# Fitting a minibinder to a Brachyspira pilosicoli polyketide cyclase

The binder covers a largely hydrophobic, helical patch on the polyketide cyclase/dehydrase and lipid transferase of Brachyspira pilosicoli, along with neighboring strands and loops. Every structure and binding effect described here is computed, not measured.

Target sequence: MISLFIYKNIMIKSNINKIINCNIKDVFNRVSDFQNYYWRNDIIKVEILSDTNFIEYSKDGYKTFFEITLLENCKSIKLNLENENIKGYFIGNFKCIDNDKTLIDFTEYIEVKNFLKKIIMMPFIKPYINKQQNQYVNDLINSFNK

Starting binder, 68 residues: MTFKEYLEKVKSIDGIDPRLYNYLADQEDNSGLITKILDGEDPDEDAAEQLASDFFDFLKENGFKLRI

Here is the predicted structure of the unmutated complex.
């Protein structure tokens, strides 16, 4: 009851559905290989902390802490995420269409941690998260294009 | 909420740097896009993303600690 109200009132949702012209095993492996970030335009470094925790360092110098909460081979990835200004979680779902096509369904839920920063960022945060998620999916698609 | 109400909320933040709300006023005057977002309209997706990108670039270029 209380968590339902908090969830509805404080989280910004961004969702992308796409068909990737690549086998589900290859798509899932690329997304889940967090250390091998060469295909990402926005990341300059990844630091592995443990089997379940890693840090991404962005081009802008921000670091984001990730915790793997679910990893189902060729089905689903769930990550908690947090940096100085935001917290939230990612849900990645993968479905095989055929040997050469994968449906991805990627969703992020984001909350600005500071109330005053939330006021300032209110008009900008959803379109910004949408842009970041689109870039991620485009980088993923492009990593298979040759 | 209206842009005027939004901007007054931003201005009322203790210690706020005037460069921030001057930027917001200038961007709204040039495009009217912040008003559309605040009204709950579905703005052109590319325009909204560019507006947000420009805002966070402005924050970075001016040393504001509001980056995500």
């Amino acid at each position: 009851m209380i968590s339902l109200f908090i969830y509805k009132n404080i989280m910004i949702k961004s969702n992308i559905n796409k068909i990737i012209n690549c086998n589900i095993k290859d798509v899932f492996n690329r997304v889940s290989d967090f250390q091998n970030y060469y295909w990402r335009n926005d990341i300059i470094k990844v630091e592995i902390l443990s089997d379940t925790n890693f840090i991404e360092y962005s081009k802008d110098g921000y670091k984001t802490f990730f915790e793997i909460t679910l990893l189902e081979n060729c089905k689903s990835i769930k990550l908690n995420l947090e940096n100085e200004n935001i917290k939230g979680y990612f849900i990645g779902n993968f479905k095989c269409i055929d040997n050469d096509k994968t449906l991805i369904d990627f969703t992020e839920y984001i909350e600005v941690k500071n109330f005053l920063k939330k006021i300032i960022m209110m008009p900008f945060i959803k379109p910004y998260i949408n842009k970041q998620q689109n870039q991620y999916v485009n980088d993923l698609i492009n990593s298979f294009n040759k | 909420m209206t842009f005027k109400e939004y901007l007054e909320k931003v201005k009322s933040i203790d210690g706020i740097d005037p460069r921030l709300y001057n930027y917001l006023a200038d961007q709204e005057d040039n495009s009217g896009l912040i008003t559309k977002i605040l009204d709950g309209e579905d703005p052109d997706e590319d325009a909204a993303e560019q507006l947000a990108s420009d805002f966070f670039d402005f924050l970075k270029e001016n040393g504001f600690k509001l980056r995500i």

The patch runs from target Leu116 to Asn134, with Ile120, Met121, Pro123, Phe124, Pro127 and Tyr128 in its middle and polar Lys117 and Lys131 near its ends. The binder lays its helices over this surface, while its tail reaches target Tyr62, Asn85 and Ile86. Each variant makes swaps in the baseline, the best binder so far.

## 1. Ser12Asp, Glu49Gln and Leu66Phe

Ser12 has no steady target contact. Glu49, in helix 4, lies against target Lys131 and hydrogen-bonds to Asn134, while Leu66, in the tail, touches target Lys117 and Ile120.

The variant is predicted to bind better and becomes the baseline, carrying all three swaps forward. Phe66 adds contact with target Met121 and a backbone hydrogen bond to Tyr62. Gln49 keeps only Lys131, and Asp12 stays uninvolved. The ring may fill the hydrophobic edge more fully, though no swap is tested alone.

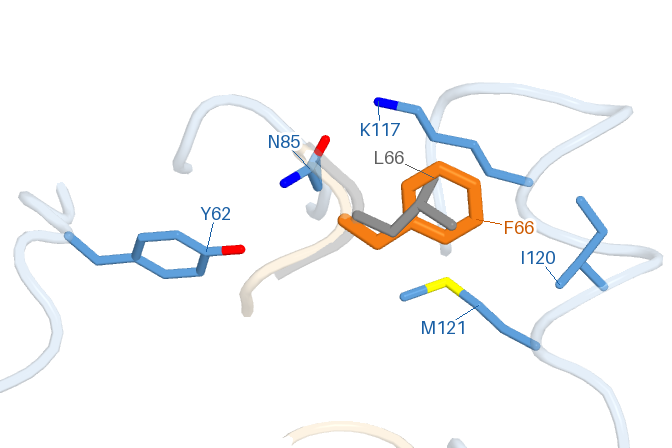
Leu66Phe near target Tyr62, Lys117, Ile120 and Met121, with the old side chain gray, the new one orange and target residues blue. In every panel, a dashed line is a polar contact in that particular model; the text goes by what most predictions agree on, which may be fewer bonds.

## 2. Tyr6Lys, Leu20Ile and Ile68Val

Tyr6, in helix 1, rests on target Ile120 and Pro123 and hydrogen-bonds to the Ile120 backbone. Leu20, in helix 2, also touches Ile120, and terminal Ile68 meets target Ile86, Ile125 and Tyr128.

A large loss is predicted, with no reliable placement of the binder. Trading a ring for a charge on a nonpolar surface is one plausible cause.

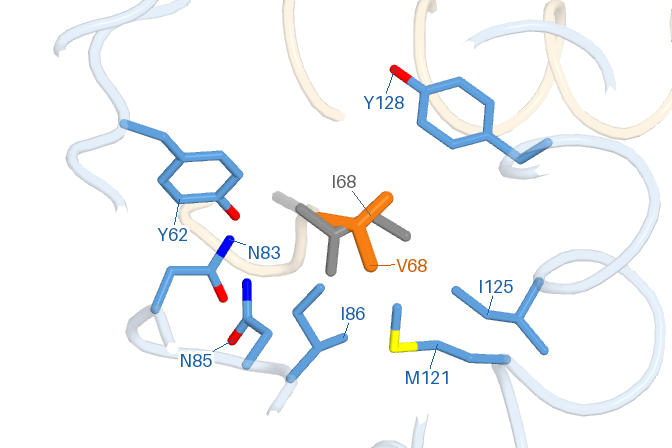
Ile68Val beside target Ile86, Ile125 and Tyr128.

## 3. Met1Trp and Ile68Val

Met1, at the binder's start, touches target Met122. At the other end, Ile68 sits against target Ile86, Ile125 and Tyr128.

This pair is expected to reduce affinity sharply. Both new residues keep those partners, and Val68 even adds target Met121 and a backbone hydrogen bond to Tyr62. Binder Lys65 and Phe66 lose backbone hydrogen bonds, hinting at a reseated tail, but the contacts hardly explain so large a drop.

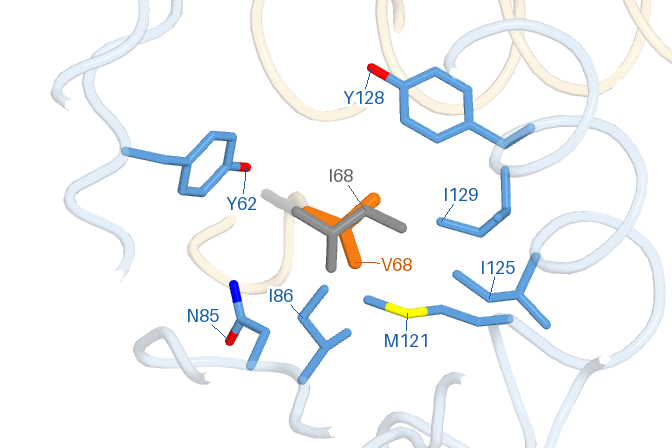
Ile68Val among target Tyr62, Ile86, Met121, Ile125 and Tyr128.

## 4. Ile16Val, Gln49Tyr and Phe55Leu

Loop residue Ile16 only grazes target Ile120. In helix 4, Gln49 lies against target Lys131, and Phe55 covers target Ile120 and Phe124.

The variant is predicted to bind much worse. Val16 and Tyr49 keep the old contacts, while Leu55 meets target Met121 and Phe124. Binder Phe56 loses Phe124, and binder Lys60 loses its salt bridge to target Asp60, suggesting that helix 4 sits less snugly.

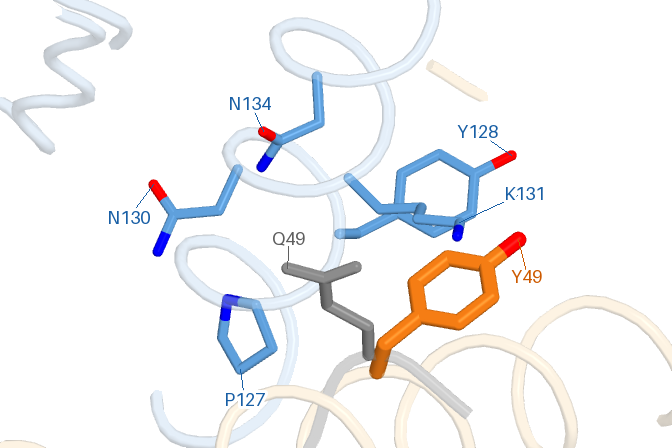
Gln49Tyr near target Pro127, Lys131 and Asn134.

## 5. Lys9Gln, Ile34Met and Phe66Met

Lys9, in helix 1, brushes target Ile119, and Ile34, in helix 3, touches target Pro123. Phe66 covers target Lys117, Ile120 and Met121, and its backbone bonds to Tyr62.

The result is a large predicted loss. Gln9 brushes target Leu4, Met34 moves to Phe124, and Met66 keeps the packing without the hydrogen bond. Binder Tyr6 shifts from target Ile120 to Ile119, so the swaps may disturb the fit well beyond their own positions.

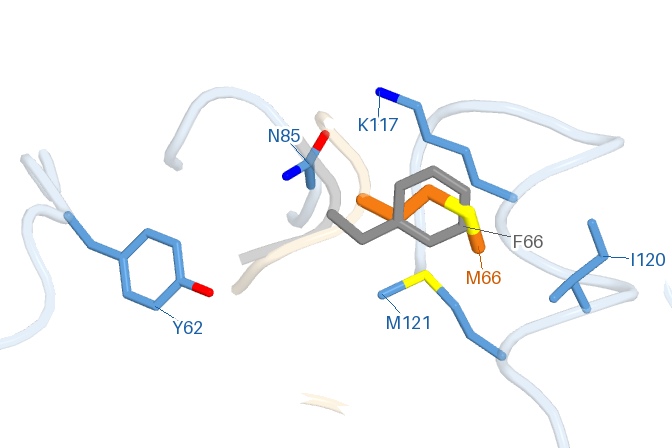
Phe66Met beside target Tyr62, Lys117, Ile120 and Met121.

## 6. Leu20Phe and Phe66Trp

Both swaps enlarge residues that touch target Ile120. Phe66 also meets target Lys117 and Met121 and hydrogen-bonds to Tyr62.

Predicted affinity falls steeply. The new rings keep the same packing partners, but the Tyr62 bond disappears and binder Leu38 leaves target Met122. The added bulk reaches nothing new and may crowd the space around Ile120.

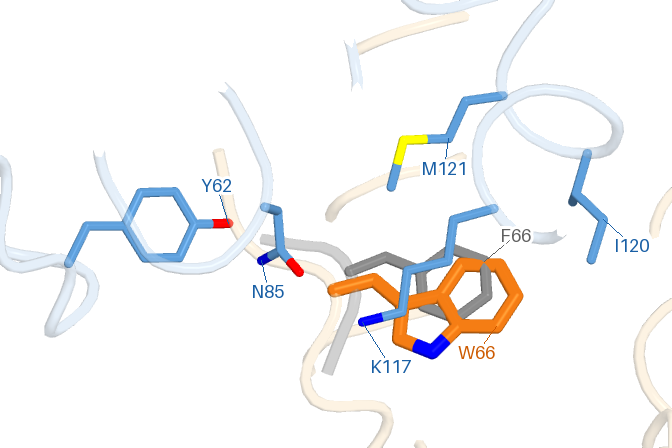
Phe66Trp with target Tyr62, Lys117, Ile120 and Met121.

## 7. Tyr6Phe and Ile13Ala

Tyr6 hydrogen-bonds to the backbone of target Ile120 and touches Ile120 and Pro123. Ile13, in a loop, spans target Leu116 and Ile120.

The variant is predicted to bind worse. Phe6, lacking the hydroxyl, retains only Pro123, and the short Ala13 retains only Leu116. Both let go of Ile120, which probably accounts for the decline.

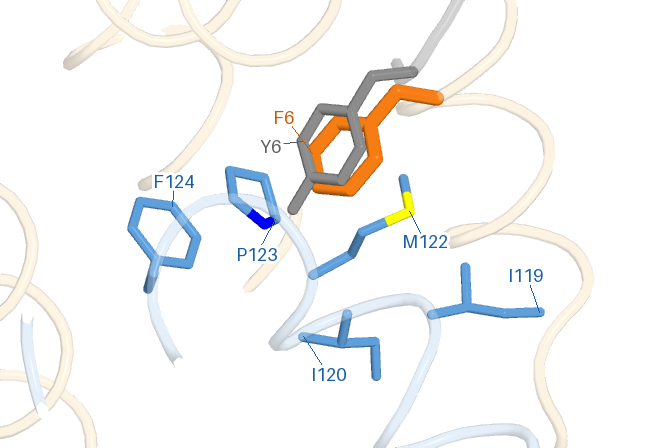
Tyr6Phe near target Ile119, Ile120 and Pro123.

## 8. Leu24Ala and Leu51Met

Leu24, in helix 2, and Leu51, in helix 4, both press against target Phe124.

These swaps are expected to reduce affinity. Met51 still reaches Phe124, whereas Ala24 merely grazes target Ile120, and binder Tyr6 turns toward Ile119. Shortening residue 24 may leave a gap beside the target's ring.

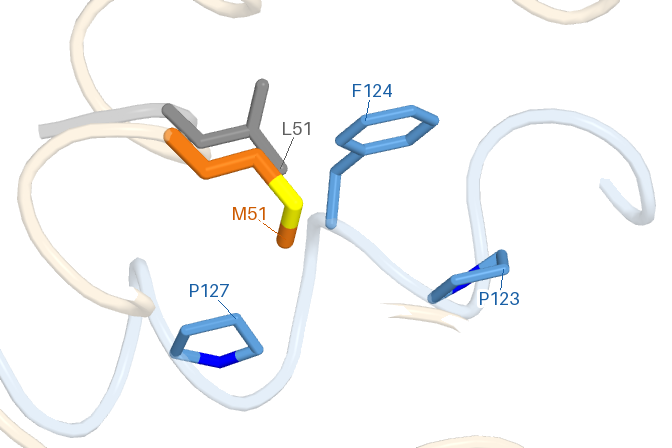
Leu51Met beside target Pro123, Phe124 and Pro127.

## 9. Ala52Arg and Phe66Lys

Ala52, in helix 4, nestles among target Phe124, Pro127 and Tyr128. Phe66 lies over target Lys117, Ile120 and Met121, with a backbone bond to Tyr62.

The variant is predicted to bind far worse. Arg52 loses Phe124 and brings its positive charge close to target Lys131. Lys66 abandons the old contacts for a salt bridge with target Asp60. That ion pair apparently cannot offset the lost packing and likely repulsion.

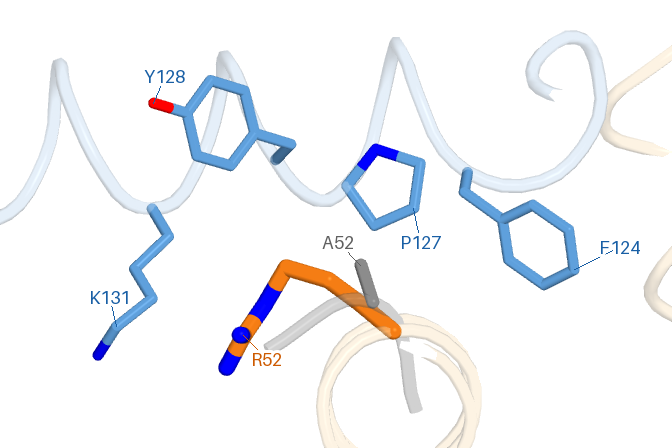
Ala52Arg among target Phe124, Pro127, Tyr128 and Lys131.

## 10. Met1Leu, Ala48Ile and Phe55Asn

Met1 touches target Met122. In helix 4, Ala48 faces target Pro127 and Phe55 covers target Ile120 and Phe124.

The predicted loss is large, and the binder's position becomes uncertain. Asparagine is a poor match for nonpolar partners, and isoleucine may be too bulky against Pro127, but their effects cannot be separated.

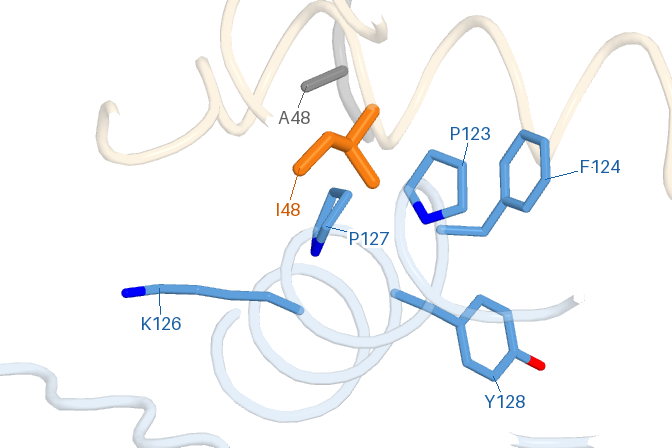
Ala48Ile near target Phe124 and Pro127, with the variant overlaid on the baseline's pose.

## 11. Gln49Glu, Phe56Met and Phe66Leu

Two swaps restore starting residues, at Gln49 beside target Lys131 and at Phe66 on target Lys117, Ile120 and Met121. The third replaces Phe56, which reaches from helix 4 to target Met121, Phe124 and Tyr128.

Affinity is expected to drop sharply, and no trustworthy complex emerges. The starting binder accommodates Glu49 and Leu66, so suspicion falls on losing the Phe56 ring, alone or together with that of Phe66.

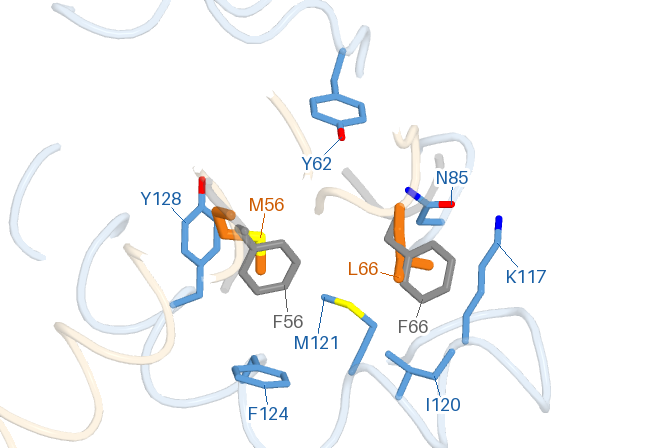
Phe66Leu and Phe56Met near target Lys117, Ile120, Met121, Phe124 and Tyr128.

## 12. Tyr6Phe, Leu51Glu and Phe55Leu

Tyr6 bonds to target Ile120 and touches Pro123. Leu51 and Phe55 both cover target Phe124, with Phe55 also reaching Ile120.

This variant is predicted to bind much worse, without a dependable binding mode. Burying glutamate against Phe124 would strip water from a charge, a cost that may compound the missing hydroxyl and ring.

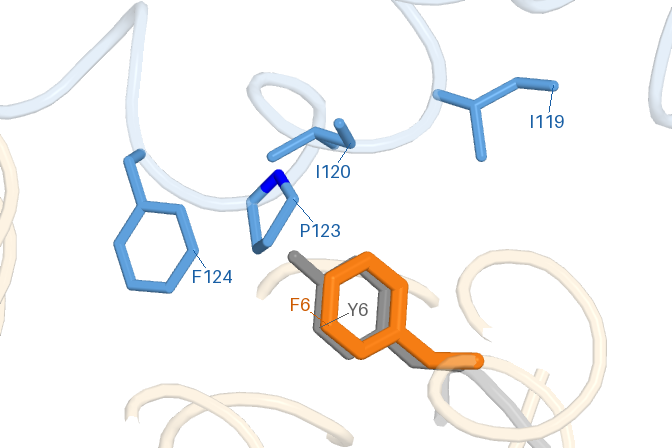
Tyr6Phe beside target Ile120, Pro123 and Phe124.

## 13. Ser53Tyr, Phe56Val and Lys65Asp

Ser53, in helix 4, hydrogen-bonds to target Lys131, and Phe56 meets target Met121, Phe124 and Tyr128. In the tail, the Lys65 backbone bonds to target Asn85 and Lys117.

A large loss is predicted, and the binder shifts on the target. Tyr53 and Asp65 make no steady contact, while Val56 ends up against target Ile2. Changing helix 4 and the tail together seems to remove too much of what holds the original orientation.

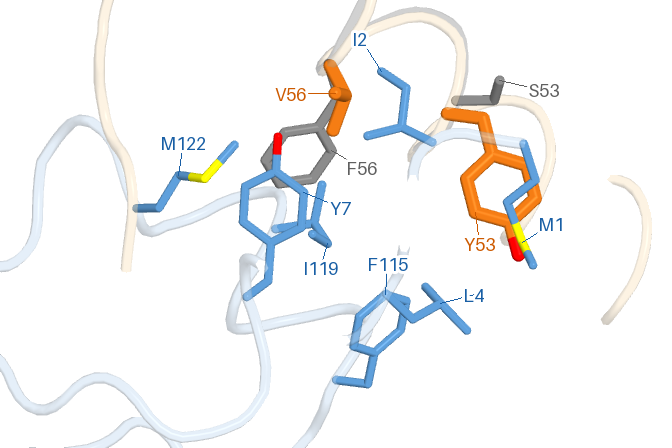
Phe56Val and Ser53Tyr with target Ile2, Leu4, Tyr7 and Met122, the old binder overlaid on the new pose.

## 14. Tyr6Ala, Ile13Leu and Leu24Glu

Tyr6 and Ile13 share target Ile120, also reaching Pro123 and Leu116 respectively. Leu24 rests on target Phe124.

The combination is expected to reduce affinity greatly, leaving the docking unresolved. Alanine cannot supply tyrosine's ring or hydroxyl, and glutamate could put a charge against Phe124, so either may contribute.

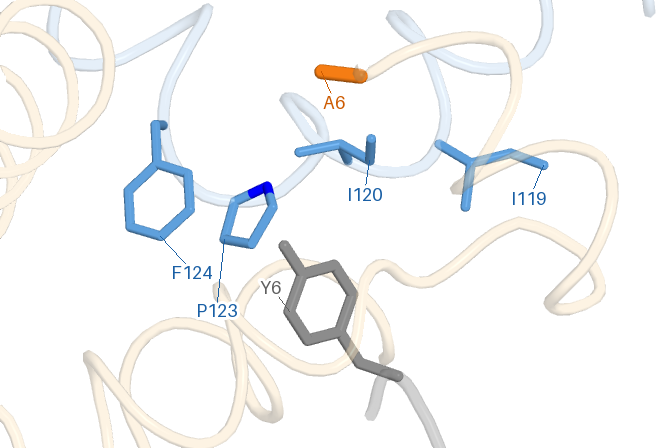
Tyr6Ala near target Ile120 and Pro123, with the variant overlaid on the baseline's pose.

## 15. Leu51Asn, Ala52Asp and Lys65Ser

Leu51 and Ala52 meet target Phe124, and Ala52 also touches Pro127 and Tyr128. Lys65 bonds through its backbone to target Asn85 and Lys117.

Predicted binding is far worse, with no convincing arrangement of the two chains. Serine could in principle keep the backbone bonds, so the polar groups facing the hydrophobic center look more likely to blame.

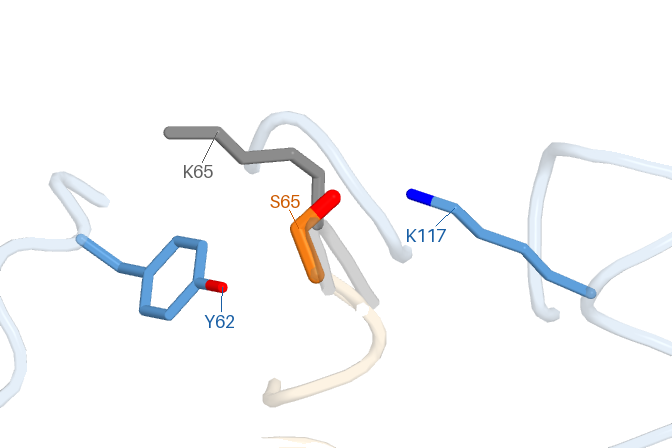
Lys65Ser beside target Tyr62 and Lys117.

## 16. Tyr6Leu, Ile37Thr and Ile68His

Tyr6 holds target Ile120 and Pro123, while Ile37, in helix 3, spans target Pro123 and Pro127. Ile68 meets target Ile86, Ile125 and Tyr128.

The outcome is a steep predicted loss, and the binder cannot be placed with confidence. Leucine removes a hydrogen-bond donor, while threonine and histidine add polarity at nonpolar contacts, plausibly loosening several parts of the interface at once.

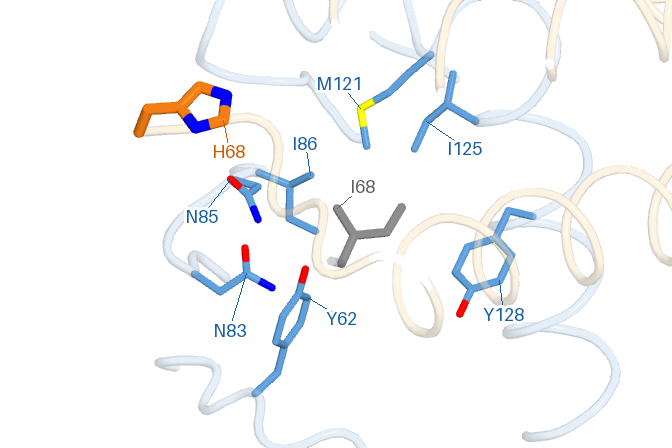
Ile68His near target Ile86, Ile125 and Tyr128, with the variant overlaid on the baseline's pose.

## 17. Pro43Tyr and Arg67Gln

Loop residue Pro43 has no steady target contact. Arg67, in the tail, lies against target Tyr62 and makes backbone hydrogen bonds to Tyr62 and Asn85.

The pair is expected to enhance affinity, and both swaps join the baseline. Tyr43 lightly touches target Lys126, Pro127 and Asn130, and binder Gln49 gains Pro127. Gln67 keeps the Tyr62 packing and the Asn85 bond, though both it and Phe66 lose their bonds to Tyr62. Wider coverage or less positive charge near a lysine-rich surface may help, but the contacts do not settle the reason.

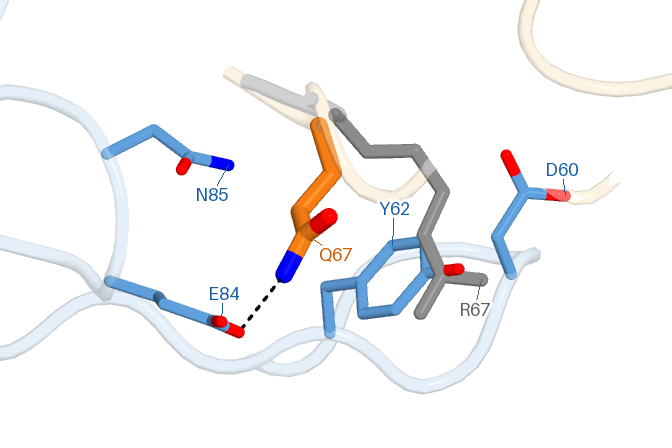
Arg67Gln beside target Asp60, Tyr62 and Asn85.

## 18. Leu38Ile and Ser53Asn

Leu38, in helix 3, touches target Met122 and Pro123. Ser53 lies against target Lys131 and hydrogen-bonds to it.

The variant is predicted to bind much worse. Asn53 preserves the Lys131 contacts, but Ile38 trades Met122 for packing and a backbone bond with target Tyr7. Binder Met1 loses Met122 and binder Tyr6 loses Ile120, suggesting that even modest changes of shape can displace this side of the binder.

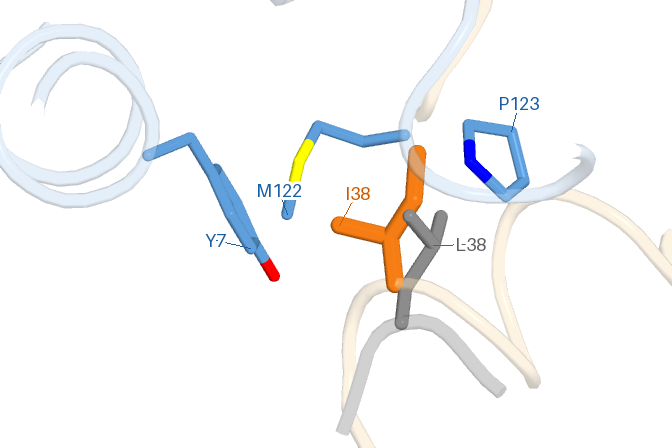
Leu38Ile near target Tyr7, Met122 and Pro123.

## 19. Glu45Asp, Phe56Glu and Phe66His

Glu45, in helix 4, brushes target Asn130. Phe56 covers target Met121, Phe124 and Tyr128, while Phe66 covers Lys117, Ile120 and Met121.

A large loss is predicted. Asp45 has no steady contact, Glu56 sits near the like charge of target Asp60, and His66 touches only target Tyr62. Both positions give up their hydrophobic packing, which probably explains much of the drop.

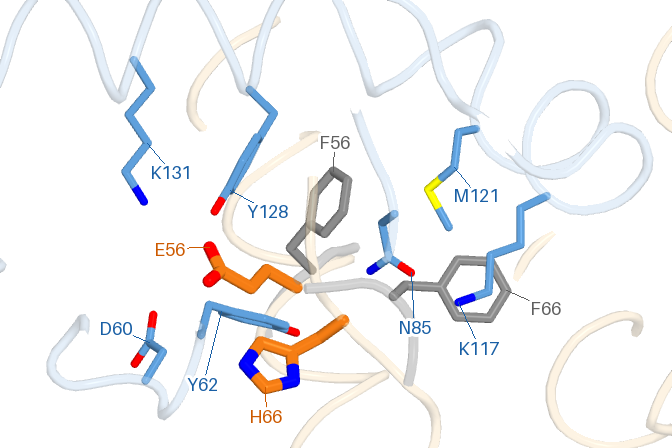
Phe66His and Phe56Glu near target Asp60, Tyr62, Met121 and Tyr128.

## The best design

Variant 17 is the best overall, carrying Ser12Asp, Pro43Tyr, Glu49Gln, Leu66Phe and Arg67Gln. It is predicted to bind far better than the starting binder, with a confidently modelled interface.

Final sequence: MTFKEYLEKVKDIDGIDPRLYNYLADQEDNSGLITKILDGEDYDEDAAQQLASDFFDFLKENGFKFQI

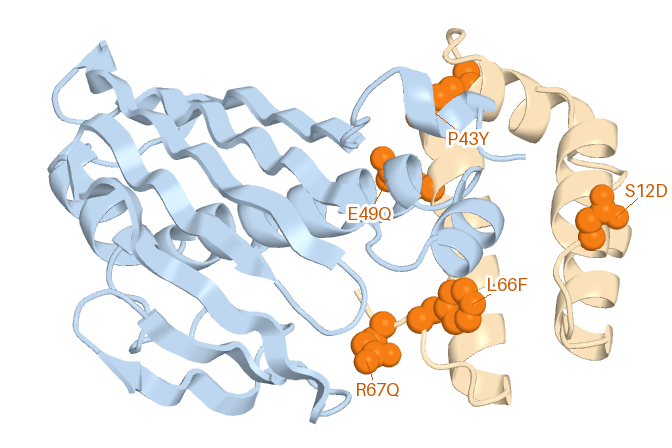
The final complex, with the target pale blue, the binder pale orange and side chains that differ from the start as orange spheres.

## What this target wants from a binder

Since the swaps come in groups, preferences at single positions remain inferences. The predictions favor a close, nonpolar cover over target Ile120 through Tyr128. Binder Phe55, Phe56 and Phe66 supply aromatic rings around target Met121, while Leu24 and Leu51 enclose target Phe124. Binder Ile13 and Leu20 cover target Ile120, and Ile34, Ile37 and Leu38 cover Pro123. Small alanines at binder positions 48 and 52 appear to let helix 4 approach closely.

Polar groups are favored where they have a partner: binder Tyr6 with the target Ile120 backbone, Ser53 with target Lys131, and Lys60 with target Asp60. The tail is held by backbone bonds from Lys65 and Gln67 and by hydrophobic Ile68. The predicted gains come from changes around the rim, including Tyr43, Gln49, Phe66 and Gln67, that leave the central residues intact.

The predictions disfavor charged or polar side chains facing the hydrophobic center, like charges near target Lys131 or Asp60, and replacing Tyr6 or the three phenylalanines. Extra bulk around target Ile120 also looks unfavorable, as does trading established nonpolar packing for a salt bridge.